Biochemist: What surface does the binder cover? The target is a bacterial 3-keto-disaccharide hydrolase domain-containing protein, and the binder is a 77-residue minibinder.

Target: MKLVPLVLFACGAAAFSADPGFVTLFDGKTLNGWKLVGGHGPGYVVKDGILECPADGGGNLYTEKEYANFVFRYEYRLSPGGNNGVGIRAPLEGDAAYKGMEIQILDDTDARYKGKIRSEQHTGSIYDVFPARTGYQKPAGEWNEGEITAKGSHIQVKLNGVIITHADLNDVHEEKVLARHPGLRRSSGHIGFLGHGTLVEFRNIRVKPLP

Starting binder: DDDDEEEDRAFMEMFQRLLQEAREEVGDDDDDGYVLAMAVRDRFYMLMNDPSFRRRHPDLSKDSMEKRLRAALRELQ

Structure prediction before any mutation:
């Protein structure tokens, strides 16, 4: 009673290093390769293969390495009303939304935000700079798949397979926006998660450096 | 230390003004302070990058005020 034929397409699972040129940034166990800036409480914690920004912790969790051009892939899960973000081309100090760029992560259909925020504050926006298309984020408690491409002046965000942001930073001409966002002129920096006092979880975090 | 105390007072005066303006913008229905905190942060950067404000306050350190802002916004939420 023992010969269940095991159809081993599982060997094809190793071909799921199928993100060619991607480097795993989160090993599911440690924060090796990350630097916590402005952390408090437990900071960020690792729990059952998940990277968690707890409500009583947080801070900015940056890659130790800097990146210029890249594709960054991640998955995130929001608590109700959750708020975080992906800093890109960021220095370690200061607010990444302004001194680098922030790709917003927000439970923006929650009653605390709906109808109360500007178009460039929704998930996937280049915060305060360029609005994302809305309607593609899954409800709080469900996993979303994010992808950020930064190549020269071009910033693209995919959410759940849909391009929701496609910006050429050279098209930003409004002088007040440019003055407020010196980070738009950066060509490189750290990638990180930006804690804002709510529970947000991450997994499957990887980067592909681009030429 | 006297410089830190002067900066604390300058920050608190700025923060109270920004907070008042942000509350007028977002209203009373922000139960958890998240939209209010976003509005305060945005107003801070509008002010700190305003050339006229920078000319009037050349000694206010942007980096020092940013650190104070992060702490204050955390308490707001």
């Amino acid at each position: 009673m023992k010969l269940v034929p095991l159809v081993l397409f599982a060997c094809g699972a190793a071909a799921f290093s199928a993100d060619p040129g991607f480097v795993t940034l989160f090993d599911g166990k440690t924060l090796n390769g990350w630097k916590l800036v402005g952390g408090h409480g437990p900071g960020y914690v690792v729990k059952d293969g998940i990277l968690e920004c707890p409500a009583d912790g947080g801070g900015n969790l940056y890659t130790e390495k800097e990146y210029a051009n890249f594709v960054f892939r991640y998955e995130y899960r929001l608590s109700p009303g959750g708020n975080n973000g992906v800093g890109i081309r960021a220095p370690l100090e200061g607010d990444a939304a302004y001194k680098g760029m922030e790709i917003q992560i927000l439970d923006d259909t929650d009653a605390r935000y709906k109808g109360k925020i500007r178009s460039e504050q929704h998930t996937g926006s280049i915060y305060d700079v360029f609005p994302a298309r809305t309607g593609y984020q899954k409800p709080a408690g469900e996993w979303n798949e994010g992808e950020i491409t930064a190549k020269g002046s071009h910033i693209q965000v995919k959410l759940n397979g849909v391009i929701i942001t496609h910006a050429d930073l050279n098209d930003v001409h409004e002088e007040k926006v440019l003055a407020r966002h010196p980070g738009l002129r950066r060509s490189s920096g750290h990638i990180g998660f930006l804690g804002h006092g709510t529970l947000v979880e991450f997994r499957n975090i990887r980067v592909k450096p681009l030429p | 230390d006297d410089d830190d105390e002067e900066e604390d007072r300058a920050f608190m005066e700025m923060f109270q003004r920004l907070l008042q303006e942000a509350r007028e913008e977002v209203g009373d229905d922000d139960d958890d302070g998240y939209v209010l905190a976003m509005a305060v942060r945005d107003r801070f950067y509008m002010l700190m990058n305003d050339p006229s404000f920078r000319r009037r306050h050349p000694d206010l350190s942007k980096d020092s005020m940013e650190k104070r802002l992060r702490a204050a916004l955390r308490e707001l939420q």

Structural biologist: A patch of loops and short helices, mixing tyrosines with charged side chains. The binder meets it mainly through helix 2, with further contacts from helix 4. All structures and binding effects here are predictions from modelled interfaces, not measurements.

Biochemist: Predicted binding after R41I: up, down or flat?

Structural biologist: Far down. The binder's Arg41 forms salt bridges with target Asp95 and Glu102 and lies against Tyr98 and Tyr127. Isoleucine lacks that charge and reach, and the mutant has no reliable pose.

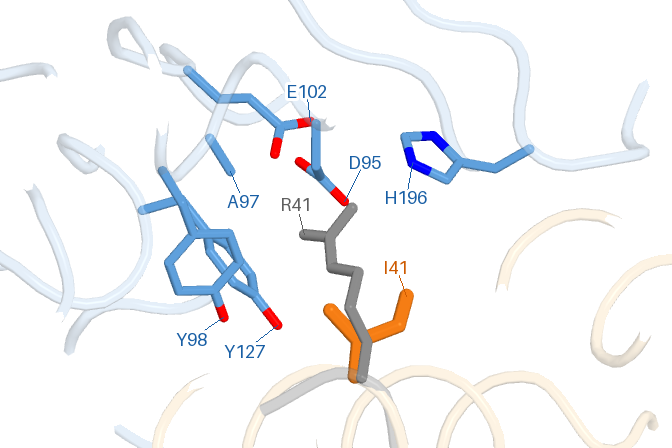
R41I overlaid on the baseline pose near target Asp95, Tyr98, Glu102 and Tyr127, with the old side chain gray, the new orange and target residues blue. Throughout, dashed lines are the polar contacts of just the one model drawn; the text goes by what most predictions agree on, which may be fewer bonds.

Biochemist: Would you expect R41M to push affinity up or down?

Structural biologist: Sharply down, again without a dependable pose. Methionine is long and flexible but neutral, suggesting that length cannot replace arginine's charged tip.

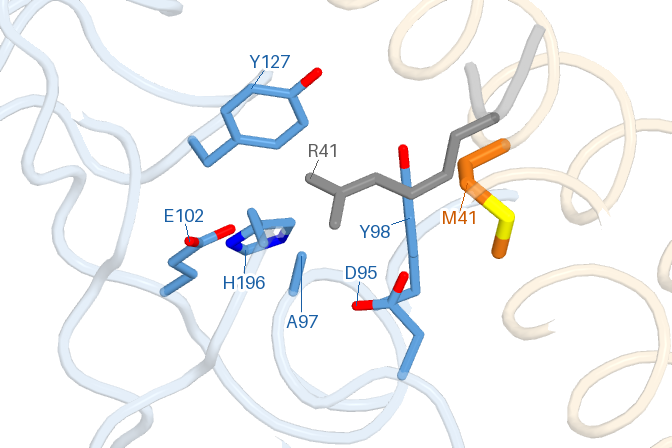
R41M beside target Asp95, Tyr98, Glu102 and Tyr127.

Biochemist: Is D42E with E66L likely to make the binder stickier?

Structural biologist: No, likely far less sticky, with no convincing placement. Binder Asp42 hydrogen-bonds to target Tyr98, Gln121 and Tyr127 and pairs with Arg118, while binder Glu66 pairs with target Lys99. Either change could be responsible.

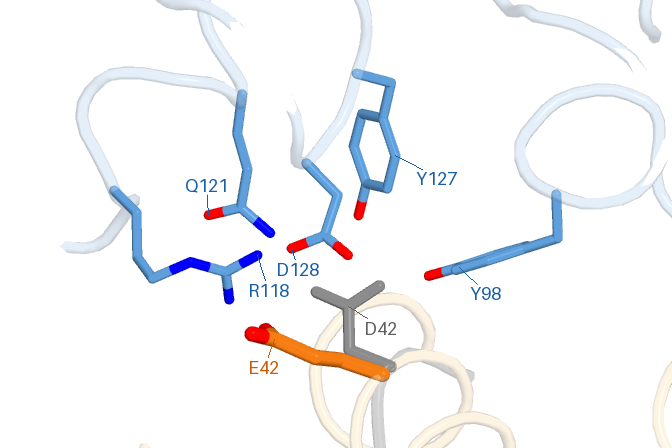
D42E overlaid on the baseline pose near target Tyr98, Arg118, Gln121 and Tyr127.

Biochemist: After V35L with M46R, does predicted binding go down?

Structural biologist: No, it goes up, and this becomes the baseline. Leu35 keeps valine's contacts with target Tyr113 and Lys116 but loses Ile117. Arg46 rests against target Arg180, as methionine does, and adds a salt bridge to Asp128. That may outweigh repulsion from Arg118 and Arg180, but neither change is isolated.

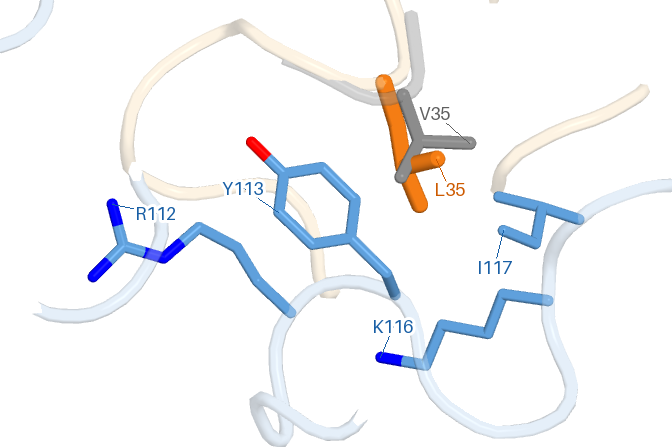
V35L beside target Tyr113, Lys116 and Ile117.

Biochemist: Tell me plainly whether N49A helps or harms predicted binding.

Structural biologist: It helps, so Ala49 joins the baseline. Both side chains touch target Ala179 and Arg180, so the contacts don't explain the gain. Alanine's preference for helices may contribute.

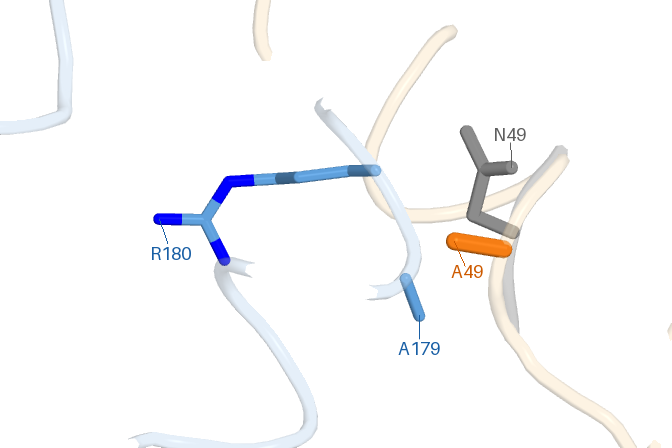
N49A beside target Ala179 and Arg180.

Biochemist: Up, down or flat for Y45N in the model?

Structural biologist: Steeply down, and the pose becomes uncertain. Binder Tyr45 lies against target Asp95 and Tyr98, and asparagine probably cannot replace the ring's broad surface.

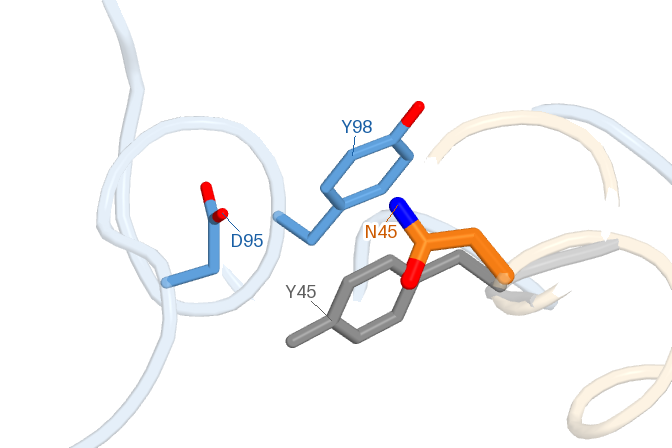
Y45N overlaid on the baseline pose near target Asp95 and Tyr98.

Biochemist: Which way do you expect R41V to push affinity?

Structural biologist: Far down, with no trustworthy pose. In this baseline Arg41 also hydrogen-bonds to target Tyr127. Valine's side chain can form neither that bond nor the salt bridges.

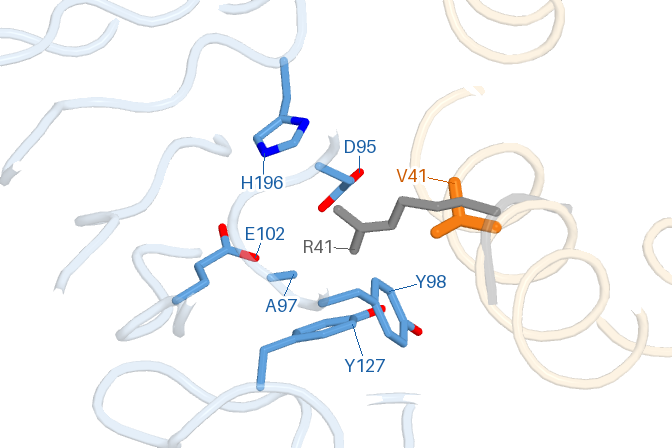
R41V overlaid on the baseline pose near target Asp95, Glu102 and Tyr127.

Biochemist: Is D42E alone likely to make it stickier?

Structural biologist: No, likely much less sticky, and the model cannot place it reliably. The charge is unchanged, so the extra methylene presumably displaces the carboxylate from target Tyr98, Tyr127 and Arg118. This alone could account for the result with E66L.

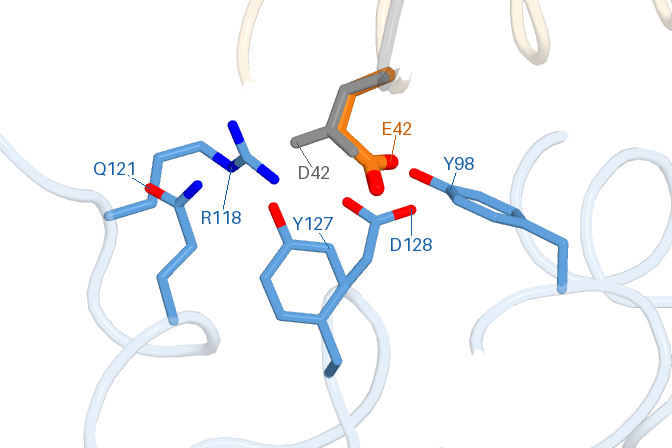
D42E overlaid on the baseline pose near target Tyr98, Arg118 and Tyr127.

Biochemist: Does predicted binding fall after D32L with D42L?

Structural biologist: Yes, heavily, leaving no credible pose. The leucines remove the acids that pair with target Arg112 and Arg118, respectively. Position 42 is already suspect, but the effects cannot be separated.

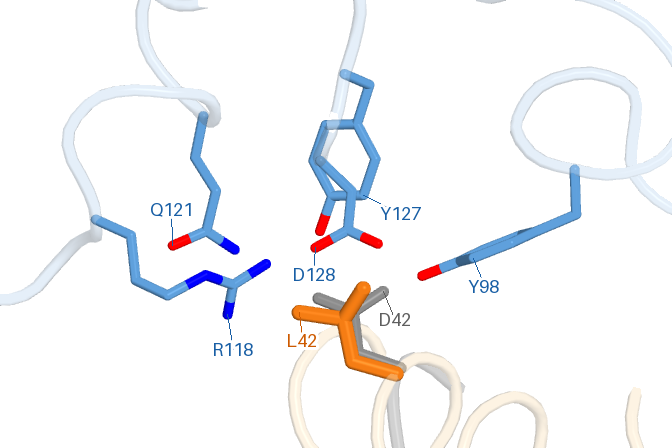
D42L overlaid on the baseline pose near target Tyr98, Arg118 and Tyr127.

Biochemist: Does M38Q help or harm in the prediction?

Structural biologist: Neither, really, so Met38 stays. It only grazes the target here, including Tyr113 and Gln121, and glutamine merely brushes Tyr127 and His196. Binder Tyr34 shifts and Arg41 loses target Glu102, at no evident net cost.

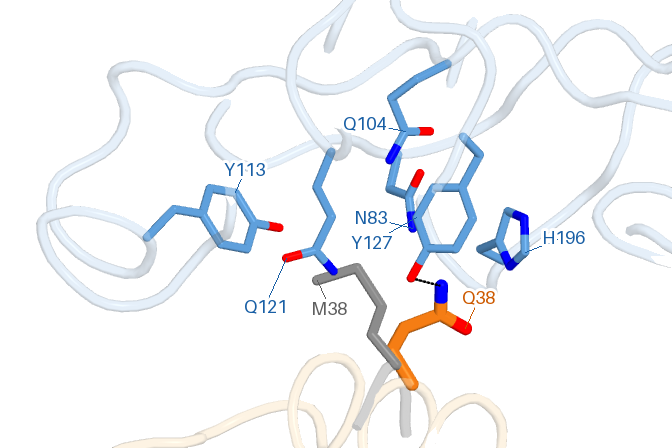
M38Q near target Tyr113, Gln121, Tyr127 and His196.

Biochemist: Predicted binding after L35I with Y45K: up, down or flat?

Structural biologist: Far down, despite added contacts. Ile35 touches target Arg112 and Tyr113 as well as Lys116, and Lys45 gains a salt bridge to Asp95. However, binder Arg41 loses its packing with Tyr98 and hydrogen bond to Tyr127, and binder Tyr34 its bond to the Gly197 backbone. Perhaps the ring at 45 supports Arg41, though either change could be the cause.

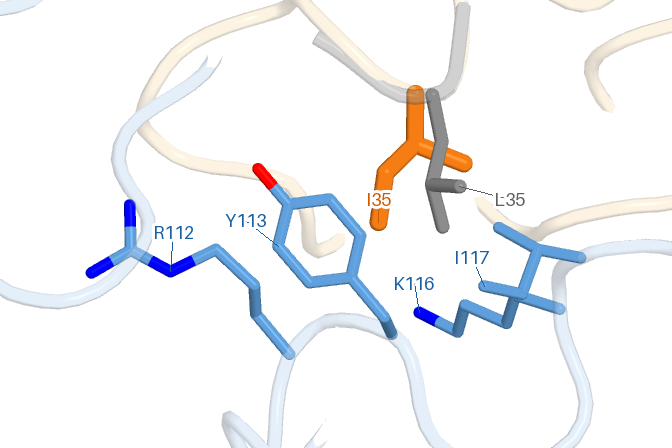
L35I beside target Arg112, Tyr113 and Lys116.

Biochemist: Where do you expect R41S to take affinity?

Structural biologist: Far down, with no settled pose. Serine is polar but short and neutral. Like the hydrophobic replacements, it presumably cannot span the target tyrosines and pair with Asp95.

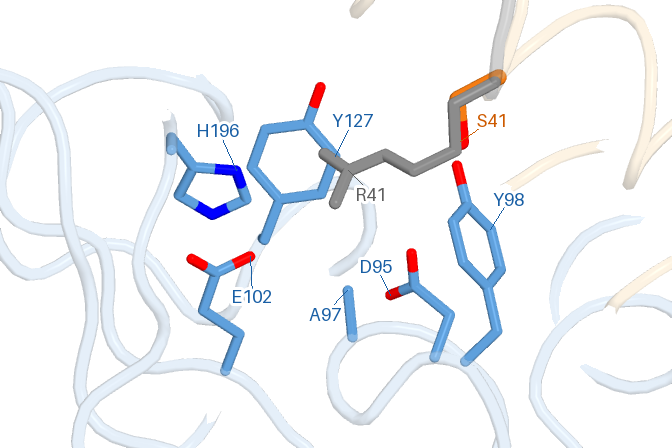
R41S overlaid on the baseline pose near target Asp95, Tyr98 and Tyr127.

Biochemist: Is R70L likely to make the binder stickier?

Structural biologist: Yes, likely stickier, and it becomes the baseline. On helix 4, Arg70 hydrogen-bonds to the backbone of target Gly94, whereas leucine nestles against that glycine. Binder Tyr34 also moves from target Gly197 and Thr198 to Asn83 and His196, with a hydrogen bond to Gln104, and Arg41 releases Glu102. The gain may come from local packing or this wider adjustment.

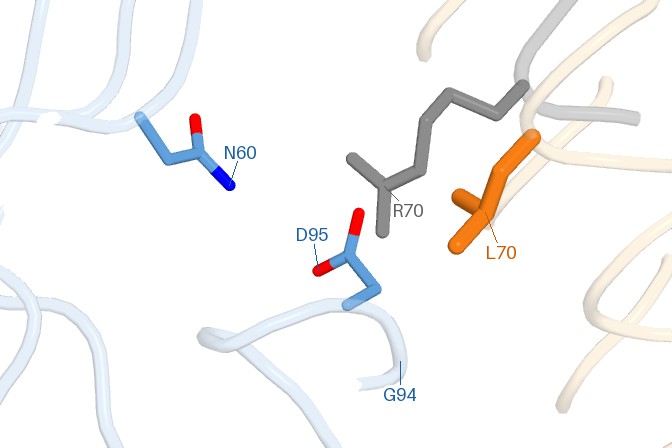
R70L beside target Gly94 and Asp95.

Biochemist: Does predicted binding drop after D1M?

Structural biologist: No, it stays level, and Asp1 remains. Neither side chain touches the target consistently. Binder Glu66 loses contact with target Gly94, without apparent consequence.

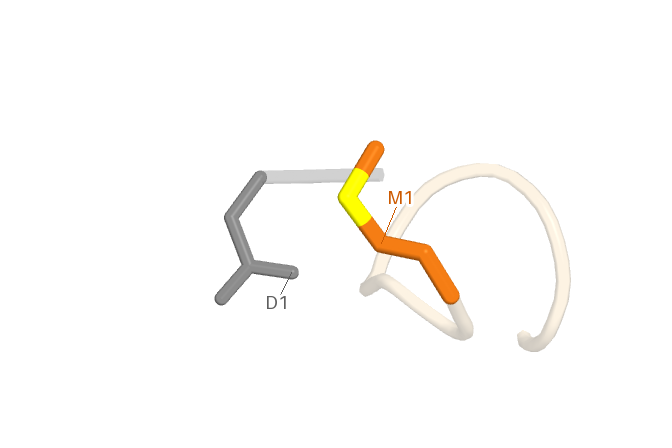
D1M with the baseline binder overlaid on the new pose and no target residue close enough to draw.

Biochemist: Plainly, is Y45N with L69V predicted to help or harm?

Structural biologist: To harm. Asn45 touches target Tyr98 and hydrogen-bonds to Asp95, but binder Tyr34 leaves Asn83, Gln104 and His196. Position 69 makes no lasting target contact with either side chain, which hints that the lost ring matters more.

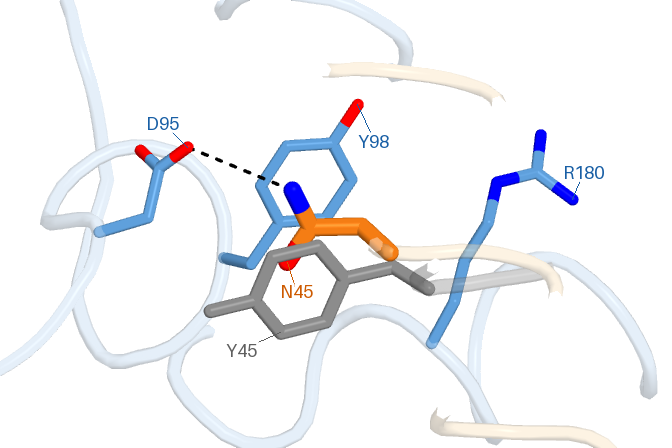
Y45N beside target Asp95, Tyr98 and Arg180.

Biochemist: And Y45N alone on this baseline: up, down or flat in the model?

Structural biologist: Down, though less steeply than on the earlier baseline. Asn45 keeps target Tyr98 but loses Asp95, and binder Tyr34 again leaves the same partners. So the drop doesn't require L69V.

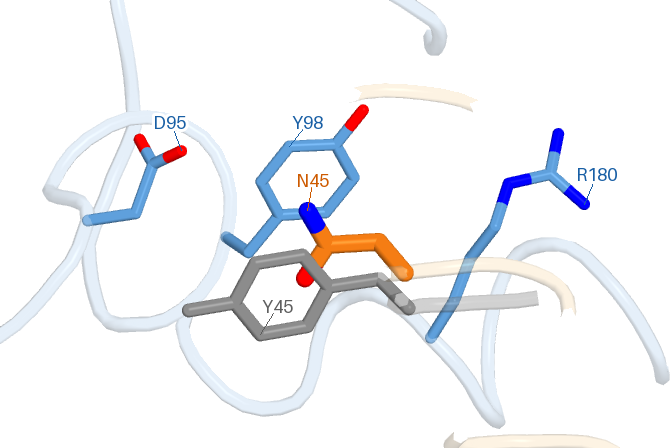
Y45N alone beside target Asp95, Tyr98 and Arg180.

Biochemist: Would you expect K62P to push affinity up or down?

Structural biologist: Neither direction, it seems, so Lys62 stays. Proline can disrupt a helix, but appears tolerated at this helix 4 position, where neither residue steadily touches the target.

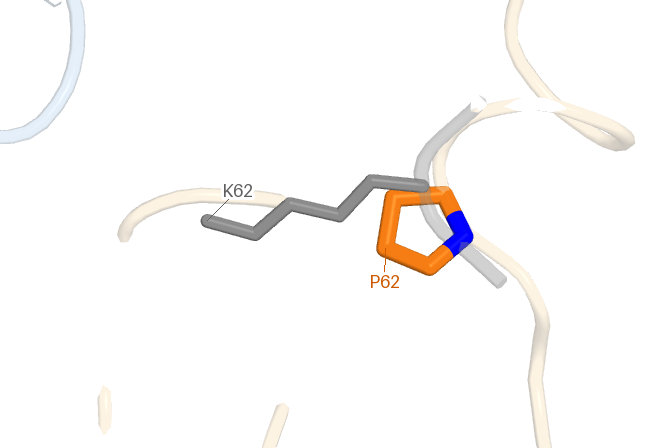
K62P, with no target residue close enough to draw.

Biochemist: Is L60M likely to make it stickier?

Structural biologist: No, likely unchanged, and Leu60 stays. Neither residue in this loop engages the target consistently. Binder Arg74 gains contact with target His40, without noticeable benefit.

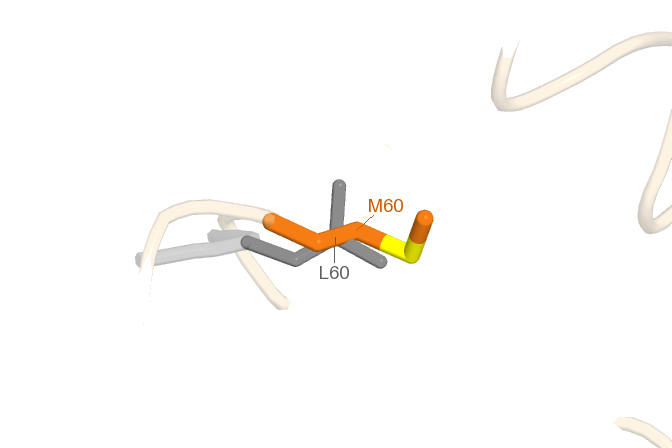
L60M, with no target residue close enough to draw.

Biochemist: Which design comes out best overall?

Structural biologist: The one carrying V35L, M46R, N49A and R70L. It has a confidently modelled interface and is predicted to bind far better than the start.

Final binder: DDDDEEEDRAFMEMFQRLLQEAREEVGDDDDDGYLLAMAVRDRFYRLMADPSFRRRHPDLSKDSMEKRLLAALRELQ

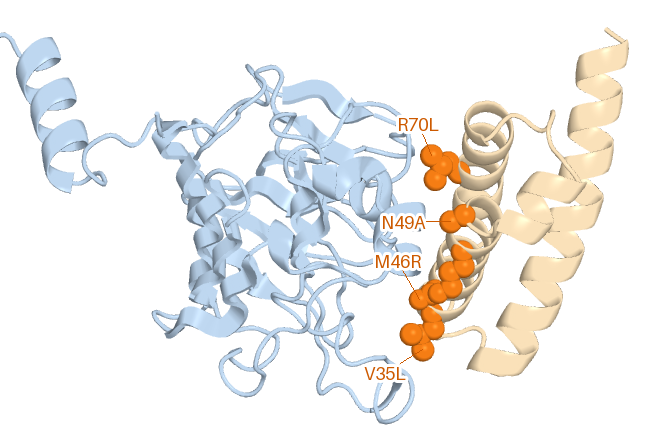
The final complex, with the target pale blue, the binder pale orange and the side chains changed by V35L, M46R, N49A and R70L as orange spheres.

Biochemist: So what does this target want from a binder?

Structural biologist: The predictions favor a helix presenting Arg41, Asp42 and Tyr45 to target Tyr98 and Tyr127. Position 41 needs a long, positive side chain that pairs with target Asp95, while the bridge to Glu102 appears dispensable. Position 42 needs a short acid that bonds to both tyrosines and Arg118. Position 45 favors tyrosine's broad ring against Asp95 and Tyr98.

Around that core, they favor a small alanine at 49 against target Ala179 and Arg180, and a nonpolar leucine at 70 against Gly94. Leu35 and Arg46 are supported only as a pair. Binder Tyr34 reaches target Asn83, Gln104 and His196, and binder Asp63 and Glu66 pair with target Lys99, though none of these three binder positions is changed alone.

The predictions argue against neutral replacements for Arg41, lengthening Asp42 and shrinking Tyr45, and the changes at positions 1, 38, 60 and 62 offer no expected gain.